A minibinder against a Marinimicrobia phosphatase

The surface we are looking at belongs to a phosphatase from a Marinimicrobia bacterium. It lies where the two ends of the target chain come together, and it consists of a patch of hydrophobic side chains bordered by loops and helices that offer polar groups and exposed backbone. A helical minibinder of 94 residues covers it. Every structure and every effect on binding described here is a computational prediction, not a measurement.

Here is the target sequence: MYNTNIKALLFDMDGVTIDSEKLYSKTEPYILKKYGINFDQEDWSLIKGCTEKQFYDHVFKKFSPKIDRNTLINESKDFLKKIFSQELVYMNGFKQIHDKYREKYKFILVTSTGPELMNHIDKVLSIRKMFDFTFDSSDTDKHKPDPEPYLNAINKLGLASSECVVIEDSIQGVSSGKAAGCFVVALLGTLDEKLLKEADMHISSLHELSKIL

And here is the starting binder: GLEEFVAAAEKIVEEQEEAARKGEPKSIEDFRKLLKEKRKELKEAFDKYVEEAEKATGSPDVLASPDGQKAALIYIQAHARLQQAYEKFAKANQ

Structure prediction before any mutation:
Amino acid sequence: MYNTNIKALLFDMDGVTIDSEKLYSKTEPYILKKYGINFDQEDWSLIKGCTEKQFYDHVFKKFSPKIDRNTLINESKDFLKKIFSQELVYMNGFKQIHDKYREKYKFILVTSTGPELMNHIDKVLSIRKMFDFTFDSSDTDKHKPDPEPYLNAINKLGLASSECVVIEDSIQGVSSGKAAGCFVVALLGTLDEKLLKEADMHISSLHELSKIL
Amino acid sequence: GLEEFVAAAEKIVEEQEEAARKGEPKSIEDFRKLLKEKRKELKEAFDKYVEEAEKATGSPDVLASPDGQKAALIYIQAHARLQQAYEKFAKANQ
Repeated sequence: MYNTNIKALLFDMDGVTIDSEKLYSKTEPYILKKYGINFDQEDWSLIKGCTEKQFYDHVFKKFSPKIDRNTLINESKDFLKKIFSQELVYMNGFKQIHDKYREKYKFILVTSTGPELMNHIDKVLSIRKMFDFTFDSSDTDKHKPDPEPYLNAINKLGLASSECVVIEDSIQGVSSGKAAGCFVVALLGTLDEKLLKEADMHISSLHELSKIL
Repeated sequence: GLEEFVAAAEKIVEEQEEAARKGEPKSIEDFRKLLKEKRKELKEAFDKYVEEAEKATGSPDVLASPDGQKAALIYIQAHARLQQAYEKFAKANQ
């Protein structure tokens, strides 16, 4: 009949496996307020979609806070880790999909997160035990949207790209999975569906993976 | 409906598999371009099925239906076969 040859599910981490996006959004306003930096609507509009460097460049150019730049950046990271310790949970539906399918498919994590934060997340959630293999930014020379992060994982498993499904929520991640030759499912949330149109399928919840597994 | 999508998907896949068997186009770069076009055709056929099924039923969750689930599985299988044809071509032309 109609059978797929899926053997592995390759998950992105932030916004796909763990519900971290809202926690990143808490860190910026808290840290700014602590040092007397009060963004108005124009400030938020200017930094929307900007790089981390551009964000801190704007802060220091406009507000000239008395704190050292590296100290502010490090304090922001430390605060993020505290928030993760208190509030980080798995994405809705992830545990259910894992429980239902962990015996049928290999579960693989492929993240652009560095090993330091990955280790902290693992302390909080024991996230590595949910996967047969985990790959962080230190496991690859080229990063998303390059296909290398996903190809490294696929090659480690001894699989073909045609046997793998990638679950992503970002433009760079969708492009990476597609370039690796995988079927890519985009999880909708923070980005407009039109921005993720390269994906082969769009879902609104991880529970919907059961429709294709 | 579903029968029309199944027929379209099979034709798209068979064309890529035939291209791989013939070794045409000769370059891996050109074969990759053909694969991209076939994937686009396949996605367009699937999206057309979904759109027509939504219109016919008035339901936005077409893929929850038995026919919708069959269409999704066929779509994934077709995608895998397109990729397999590329992998065979690429291996033969290393």

Each variant is made from the best design so far, which we call the template, and is compared with it.

We begin with Y75H, in the binder's third helix. Tyr75 lies against the target's Phe183, Asp200 and Met201 and hydrogen-bonds to the Asp200 backbone. Predicted affinity after this substitution turns out far lower. The variant has no reliable placement on the target, so we have no new contacts to inspect. Histidine is shorter and more polar, and presumably cannot both cover the hydrophobic patch and reach the backbone.

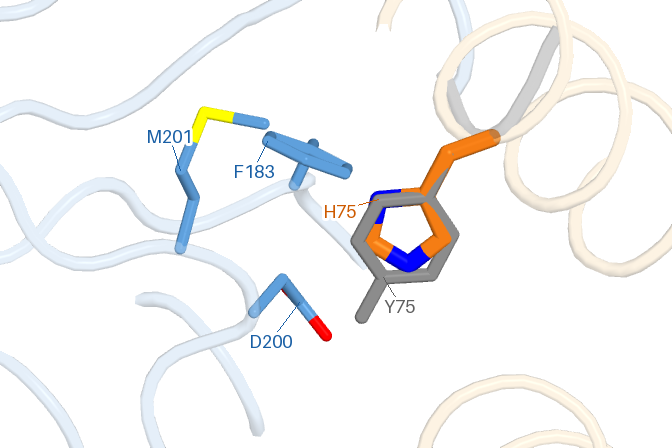
Y75H, laid onto the template's pose, with the old side chain in gray, the new one in orange and the target's Phe183, Asp200 and Met201 in blue. Only one of the repeated predictions is pictured each time, with dashes for its possible hydrogen bonds; the description keeps to bonds found in a majority of the models.

One helical turn along, H79L replaces a histidine that rests on the target's Cys182 and Phe183. This variant's predicted affinity sinks far below the template's. Again no trustworthy complex emerges, which suggests that the site needs the flat ring or its polar nitrogens, and that hydrophobicity alone is not enough.

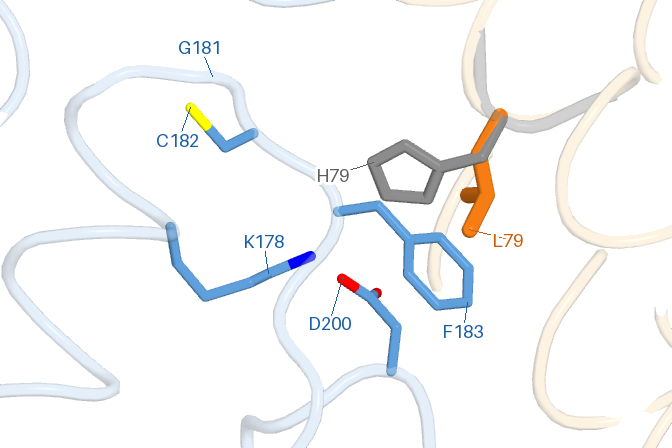
H79L, overlaid on the template's pose, near the target's Lys178, Cys182 and Phe183.

Now take Q84N, also in the third helix, where glutamine only brushes the target's Asn5 and Ser162. The variant is predicted to bind more strongly. Asn84 makes no lasting contact with the target. Elsewhere, binder Arg39 gains a hydrogen bond to the backbone of target Lys178, while binder Gln83 loses its packing against Ser161. The benefit may be indirect, with a shorter side chain letting the binder settle differently. We carry Q84N forward.

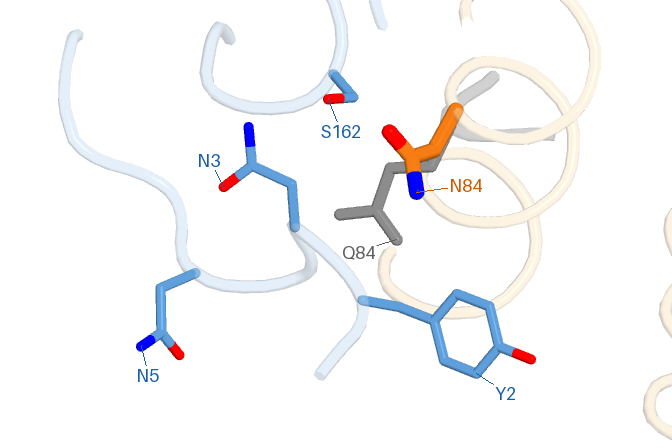
Q84N, with the target's Tyr2, Asn3, Asn5 and Ser162.

The next variant combines D61F, I76T and R81H. Asp61, in a binder loop, forms a salt bridge with target Lys211. In the third helix, Ile76 nestles against the target's Ile6, Phe183 and Ile212, while Arg81 has no regular partner across the interface. The prediction classes this variant as strongly affinity-reducing, and its position on the target is uncertain. Putting a small polar threonine in a hydrophobic cluster is a plausible cause, but so is breaking the salt bridge, and we cannot separate the three substitutions.

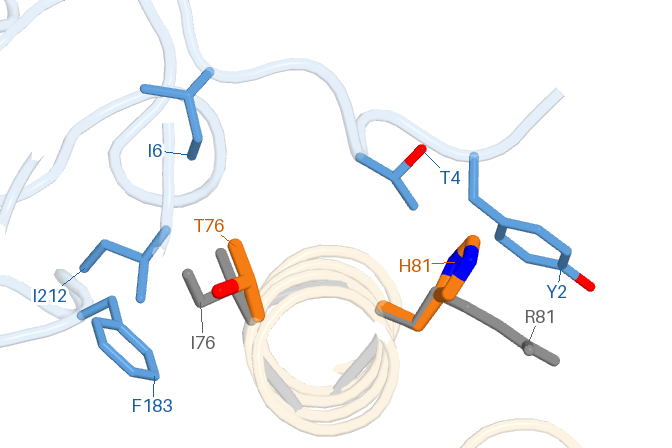
I76T and R81H, laid onto the template's pose, with the target's Ile6, Phe183 and Ile212.

E87V sits toward the end of the third helix, where the template's glutamate just grazes the target's Ala160 and Ser161. Binding is expected to decrease sharply. Valine finds no stable contact. Losing such light contacts hardly explains so large a drop, although Glu87 does hydrogen-bond to the Ser161 backbone in the starting design, which a valine side chain cannot do.

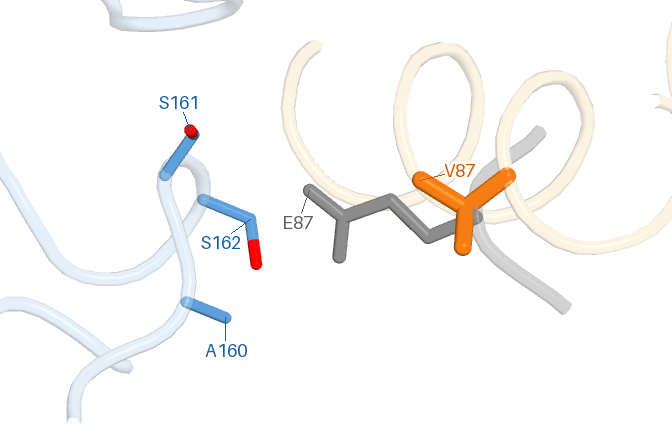
E87V, beside the target's Ala160, Ser161 and Ser162.

Y75H now comes up again, on the template carrying Asn84. The tyrosine still touches the target's Phe183, Asp200 and Met201 and keeps its backbone hydrogen bond. Computed affinity turns out far lower, once more without a dependable bound arrangement. The change at position 84 apparently does nothing to make up for the tyrosine.

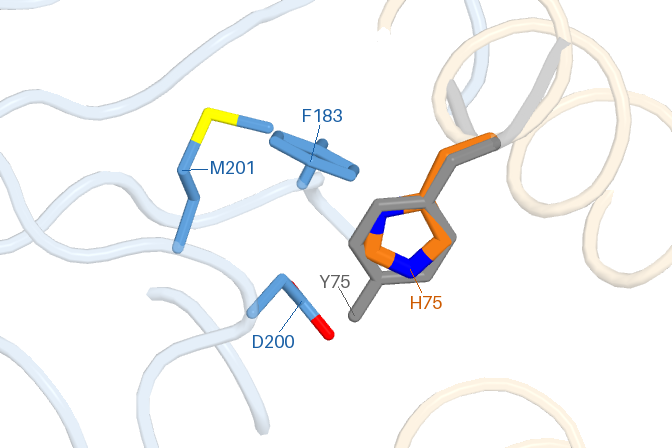
Y75H, overlaid on the pose of the Asn84 template, with the target's Phe183, Asp200 and Met201.

Moving to the second helix, F46Y adds a hydroxyl to a ring that leans on target Met201. The variant's predicted affinity rises above the template's. Tyr46 itself only skims Asp200 and Met201, but binder Leu63 now meets target Ile212, and binder Ala72 meets Met201. Binder Asp61 loses its salt bridge to Lys211 and ends up near the target's similarly charged Glu208. A reasonable inference is that the binder shifts, and that the added hydrophobic packing outweighs the poorer charge pairing. F46Y joins the template.

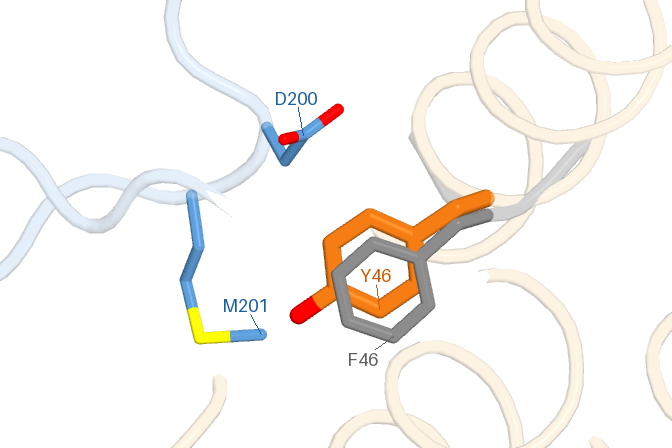
F46Y, next to the target's Asp200 and Met201.

A72S changes that third-helix alanine lying against target Met201. The variant is predicted to bind much less strongly, and it has no well-defined position on the target. Serine is only a little larger, but burying its hydroxyl against methionine without a hydrogen-bond partner is likely to be costly.

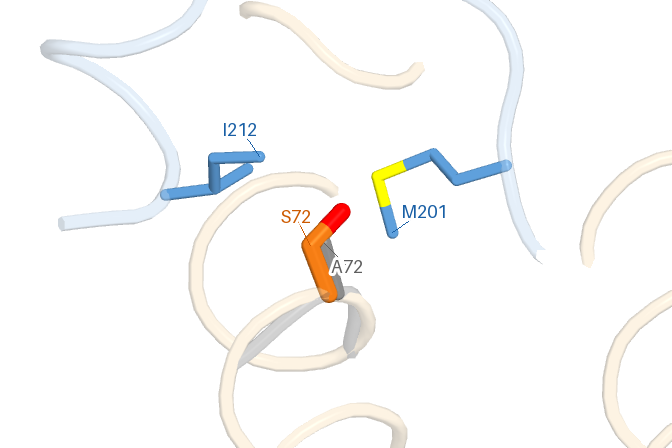
A72S, laid onto the template's pose, with the target's Met201 and Ile212.

Further along that helix, Q83R replaces a glutamine fitted against the target's loop residues Ser161, Ser162 and Gly181. This substitution is computed to be strongly affinity-reducing. No convincing complex forms in the model, perhaps because arginine is too long for the space, or because its charge is poorly accommodated there.

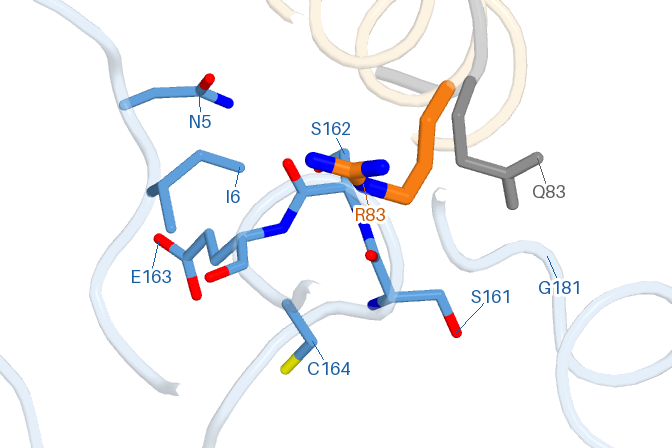
Q83R, overlaid on the template's pose, among target residues including Ser161, Ser162 and Gly181.

With E87Q we return to Glu87, which in the present template hydrogen-bonds to the backbone of target Ser161 and Ser162 and to the Ser162 side chain. Binding is expected to fall far below the template's. Gln87 only brushes this loop. Binder Asn84 picks up a hydrogen bond to Ser162, but Leu63 comes away from target Ile212, and Ala72 and Tyr75 come away from target Met201. Since valine and the nearly same-shaped glutamine both fare badly, the carboxylate probably matters, as a strong hydrogen-bond acceptor that holds this end of the helix in place.

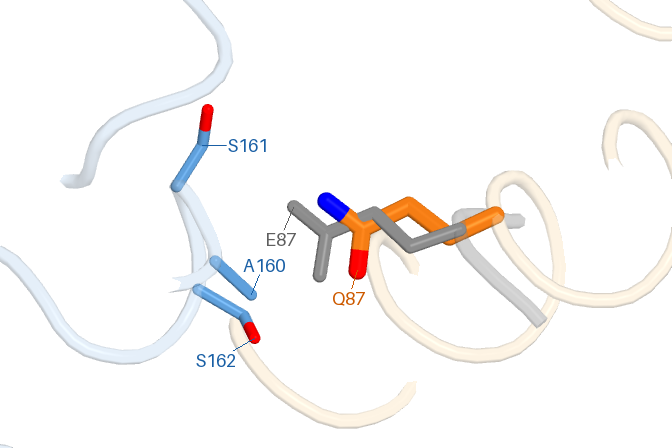
E87Q, with the target's Ala160, Ser161 and Ser162.

Y75Q puts a flexible amide in place of the ring that covers the target's Phe183, Asp200 and Met201. Modelled affinity turns out far lower, and the binder cannot be placed with confidence. Glutamine can form hydrogen bonds, as histidine can, so that ability seems insufficient without tyrosine's reach and broad aromatic face.

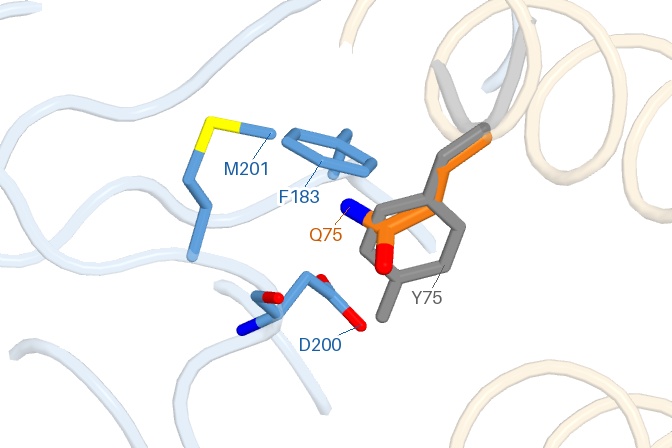
Y75Q, laid onto the template's pose, with the target's Phe183, Asp200 and Met201.

Back in the second helix, K43L replaces a lysine in light contact with the target's Lys197 and Ala199. The variant's predicted affinity drops far below the template's, with no reliable binding geometry. The contacts do not explain this, though losing a positive charge in the neighborhood of target Asp200 could contribute.

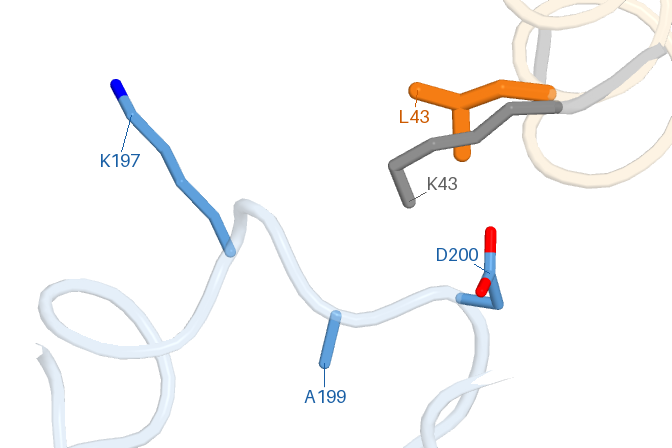
K43L, overlaid on the template's pose, with the target's Lys197, Ala199 and Asp200.

Next, Y75V, I76L and E87H come together. Tyr75 holds its usual place on the target's Phe183, Asp200 and Met201, Ile76 touches Phe183, Met201 and Ile212, and Glu87 hydrogen-bonds to Ser161 and Ser162. The variant is predicted to bind far less strongly, and its contacts cannot be trusted. Positions 75 and 87 have each been sensitive alone, so we cannot tell whether leucine would be tolerated at 76.

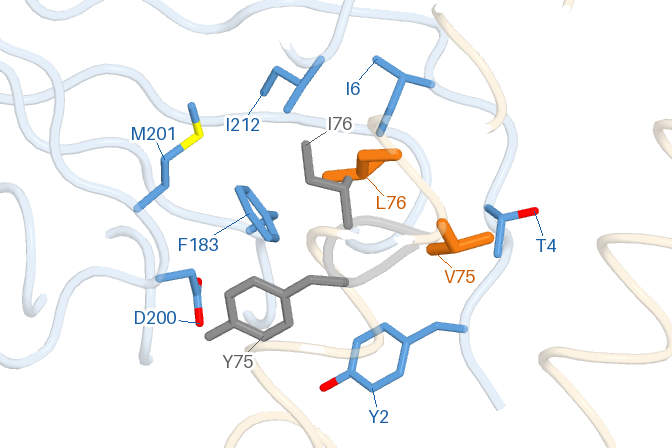
I76L and Y75V, with target residues including Phe183, Asp200, Met201 and Ile212.

Another combination is R39K, L73R and N84S. Arg39, in the second helix, sits near the target's likewise positive Lys178. In the third helix, Leu73 rests on target Ile212, and Asn84 grazes Ser162. The prediction classes this variant as affinity-enhancing. Arg73 keeps the Ile212 contact, adds one with target Tyr2, and hydrogen-bonds to the backbone of Ser210, Lys211 and Leu213. Binder Leu63 also gains packing against target Glu208, while Lys39 and Ser84 do much as their predecessors did.

Arginine suits the end of a target helix, where backbone carbonyls lack partners: its hydrocarbon stem can pack while its tip donates hydrogen bonds. That makes L73R the likeliest contributor, although no variant isolates it. All three substitutions enter the template.

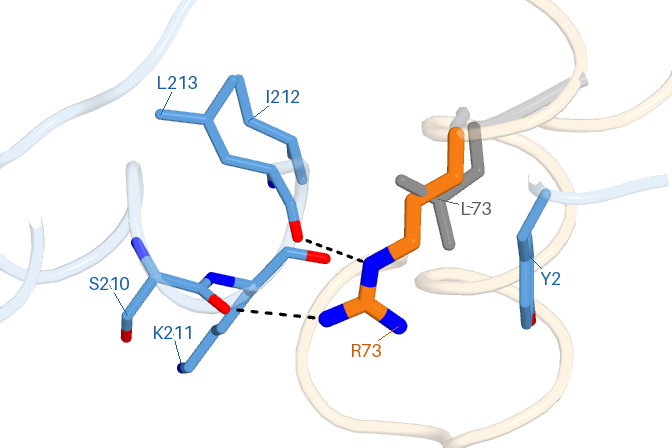
L73R, with the target's Tyr2, Ser210, Lys211, Ile212 and Leu213.

Now consider R73H, I74K and I76Y. Arg73 has the contacts just described, its neighbor Ile74 touches target Met1, and Ile76 sits among the target's Ile6, Phe183 and Ile212. Binding is expected to decrease relative to the template. His73 loses the hydrogen bonds and scarcely reaches Ile212, Lys74 has no persistent contact, and Tyr76 keeps Ile6 and Phe183 but gives up Ile212. Binder Lys43 gains a hydrogen bond to the backbone of target Ala199, while Leu63 leaves Glu208. A looser hold on the target's C-terminal end may be responsible, but we cannot assign the loss to one substitution.

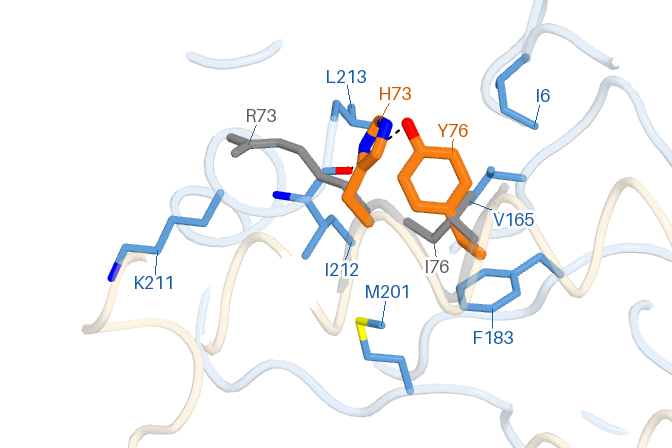
I76Y and R73H, with target residues including Ile6, Phe183, Lys211 and Ile212.

K70N changes a third-helix lysine that has no consistent contact with the target. Predicted affinity turns out about the same. Asn70 does not engage the target either, and although binder Gln77 gains a hydrogen bond to the backbone of target Asn5, it seems to bring no net benefit. The template keeps Lys70.

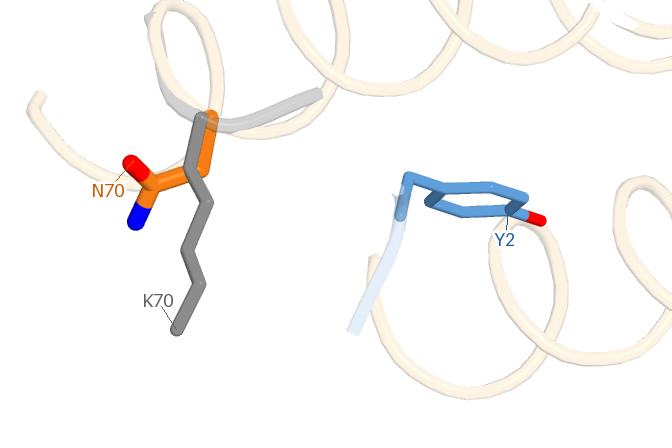
K70N, with the target's Tyr2.

The best design overall is therefore the one carrying R39K, F46Y, L73R and Q84S, the last reached by way of asparagine. It is predicted to bind far better than the starting binder, and its interface is modelled with confidence.

Its sequence is: GLEEFVAAAEKIVEEQEEAARKGEPKSIEDFRKLLKEKKKELKEAYDKYVEEAEKATGSPDVLASPDGQKAARIYIQAHARLQSAYEKFAKANQ

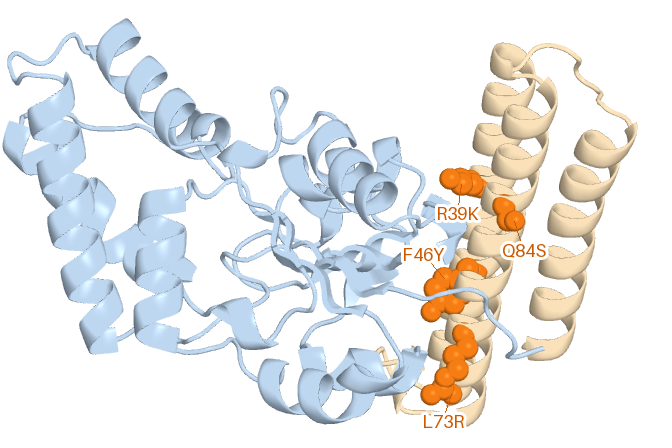
The whole final complex, with the target in pale blue, the binder in pale orange and the side chains that differ from the start as orange spheres.

So what does this target want from a binder? The predictions favor a helix that lays hydrophobic side chains over the target's Ile6, Phe183, Met201 and Ile212. On the binder, that means a small nonpolar alanine at 72 and a tyrosine at 75 that both packs and bonds to the Asp200 backbone. Isoleucine fits at 76, though it is only ever changed alongside other residues. Tyr46 and Leu63 extend the packing from outside the helix.

Around that center, the predictions favor polar side chains matched to the target's rim. These are histidine at 79, which in the final model hydrogen-bonds to Lys178, glutamine at 83, glutamate at 87 for the Ser161 and Ser162 loop, and probably arginine at 73 for the backbone at the target's C terminus. Lysine is worth keeping at 43, a short polar residue suits 84, and position 70 tolerates asparagine. The predictions argue against shrinking Tyr75, adding a hydroxyl at 72, putting arginine at 83, removing the charge at 87, or trading the polar residues at 43 and 79 for leucine.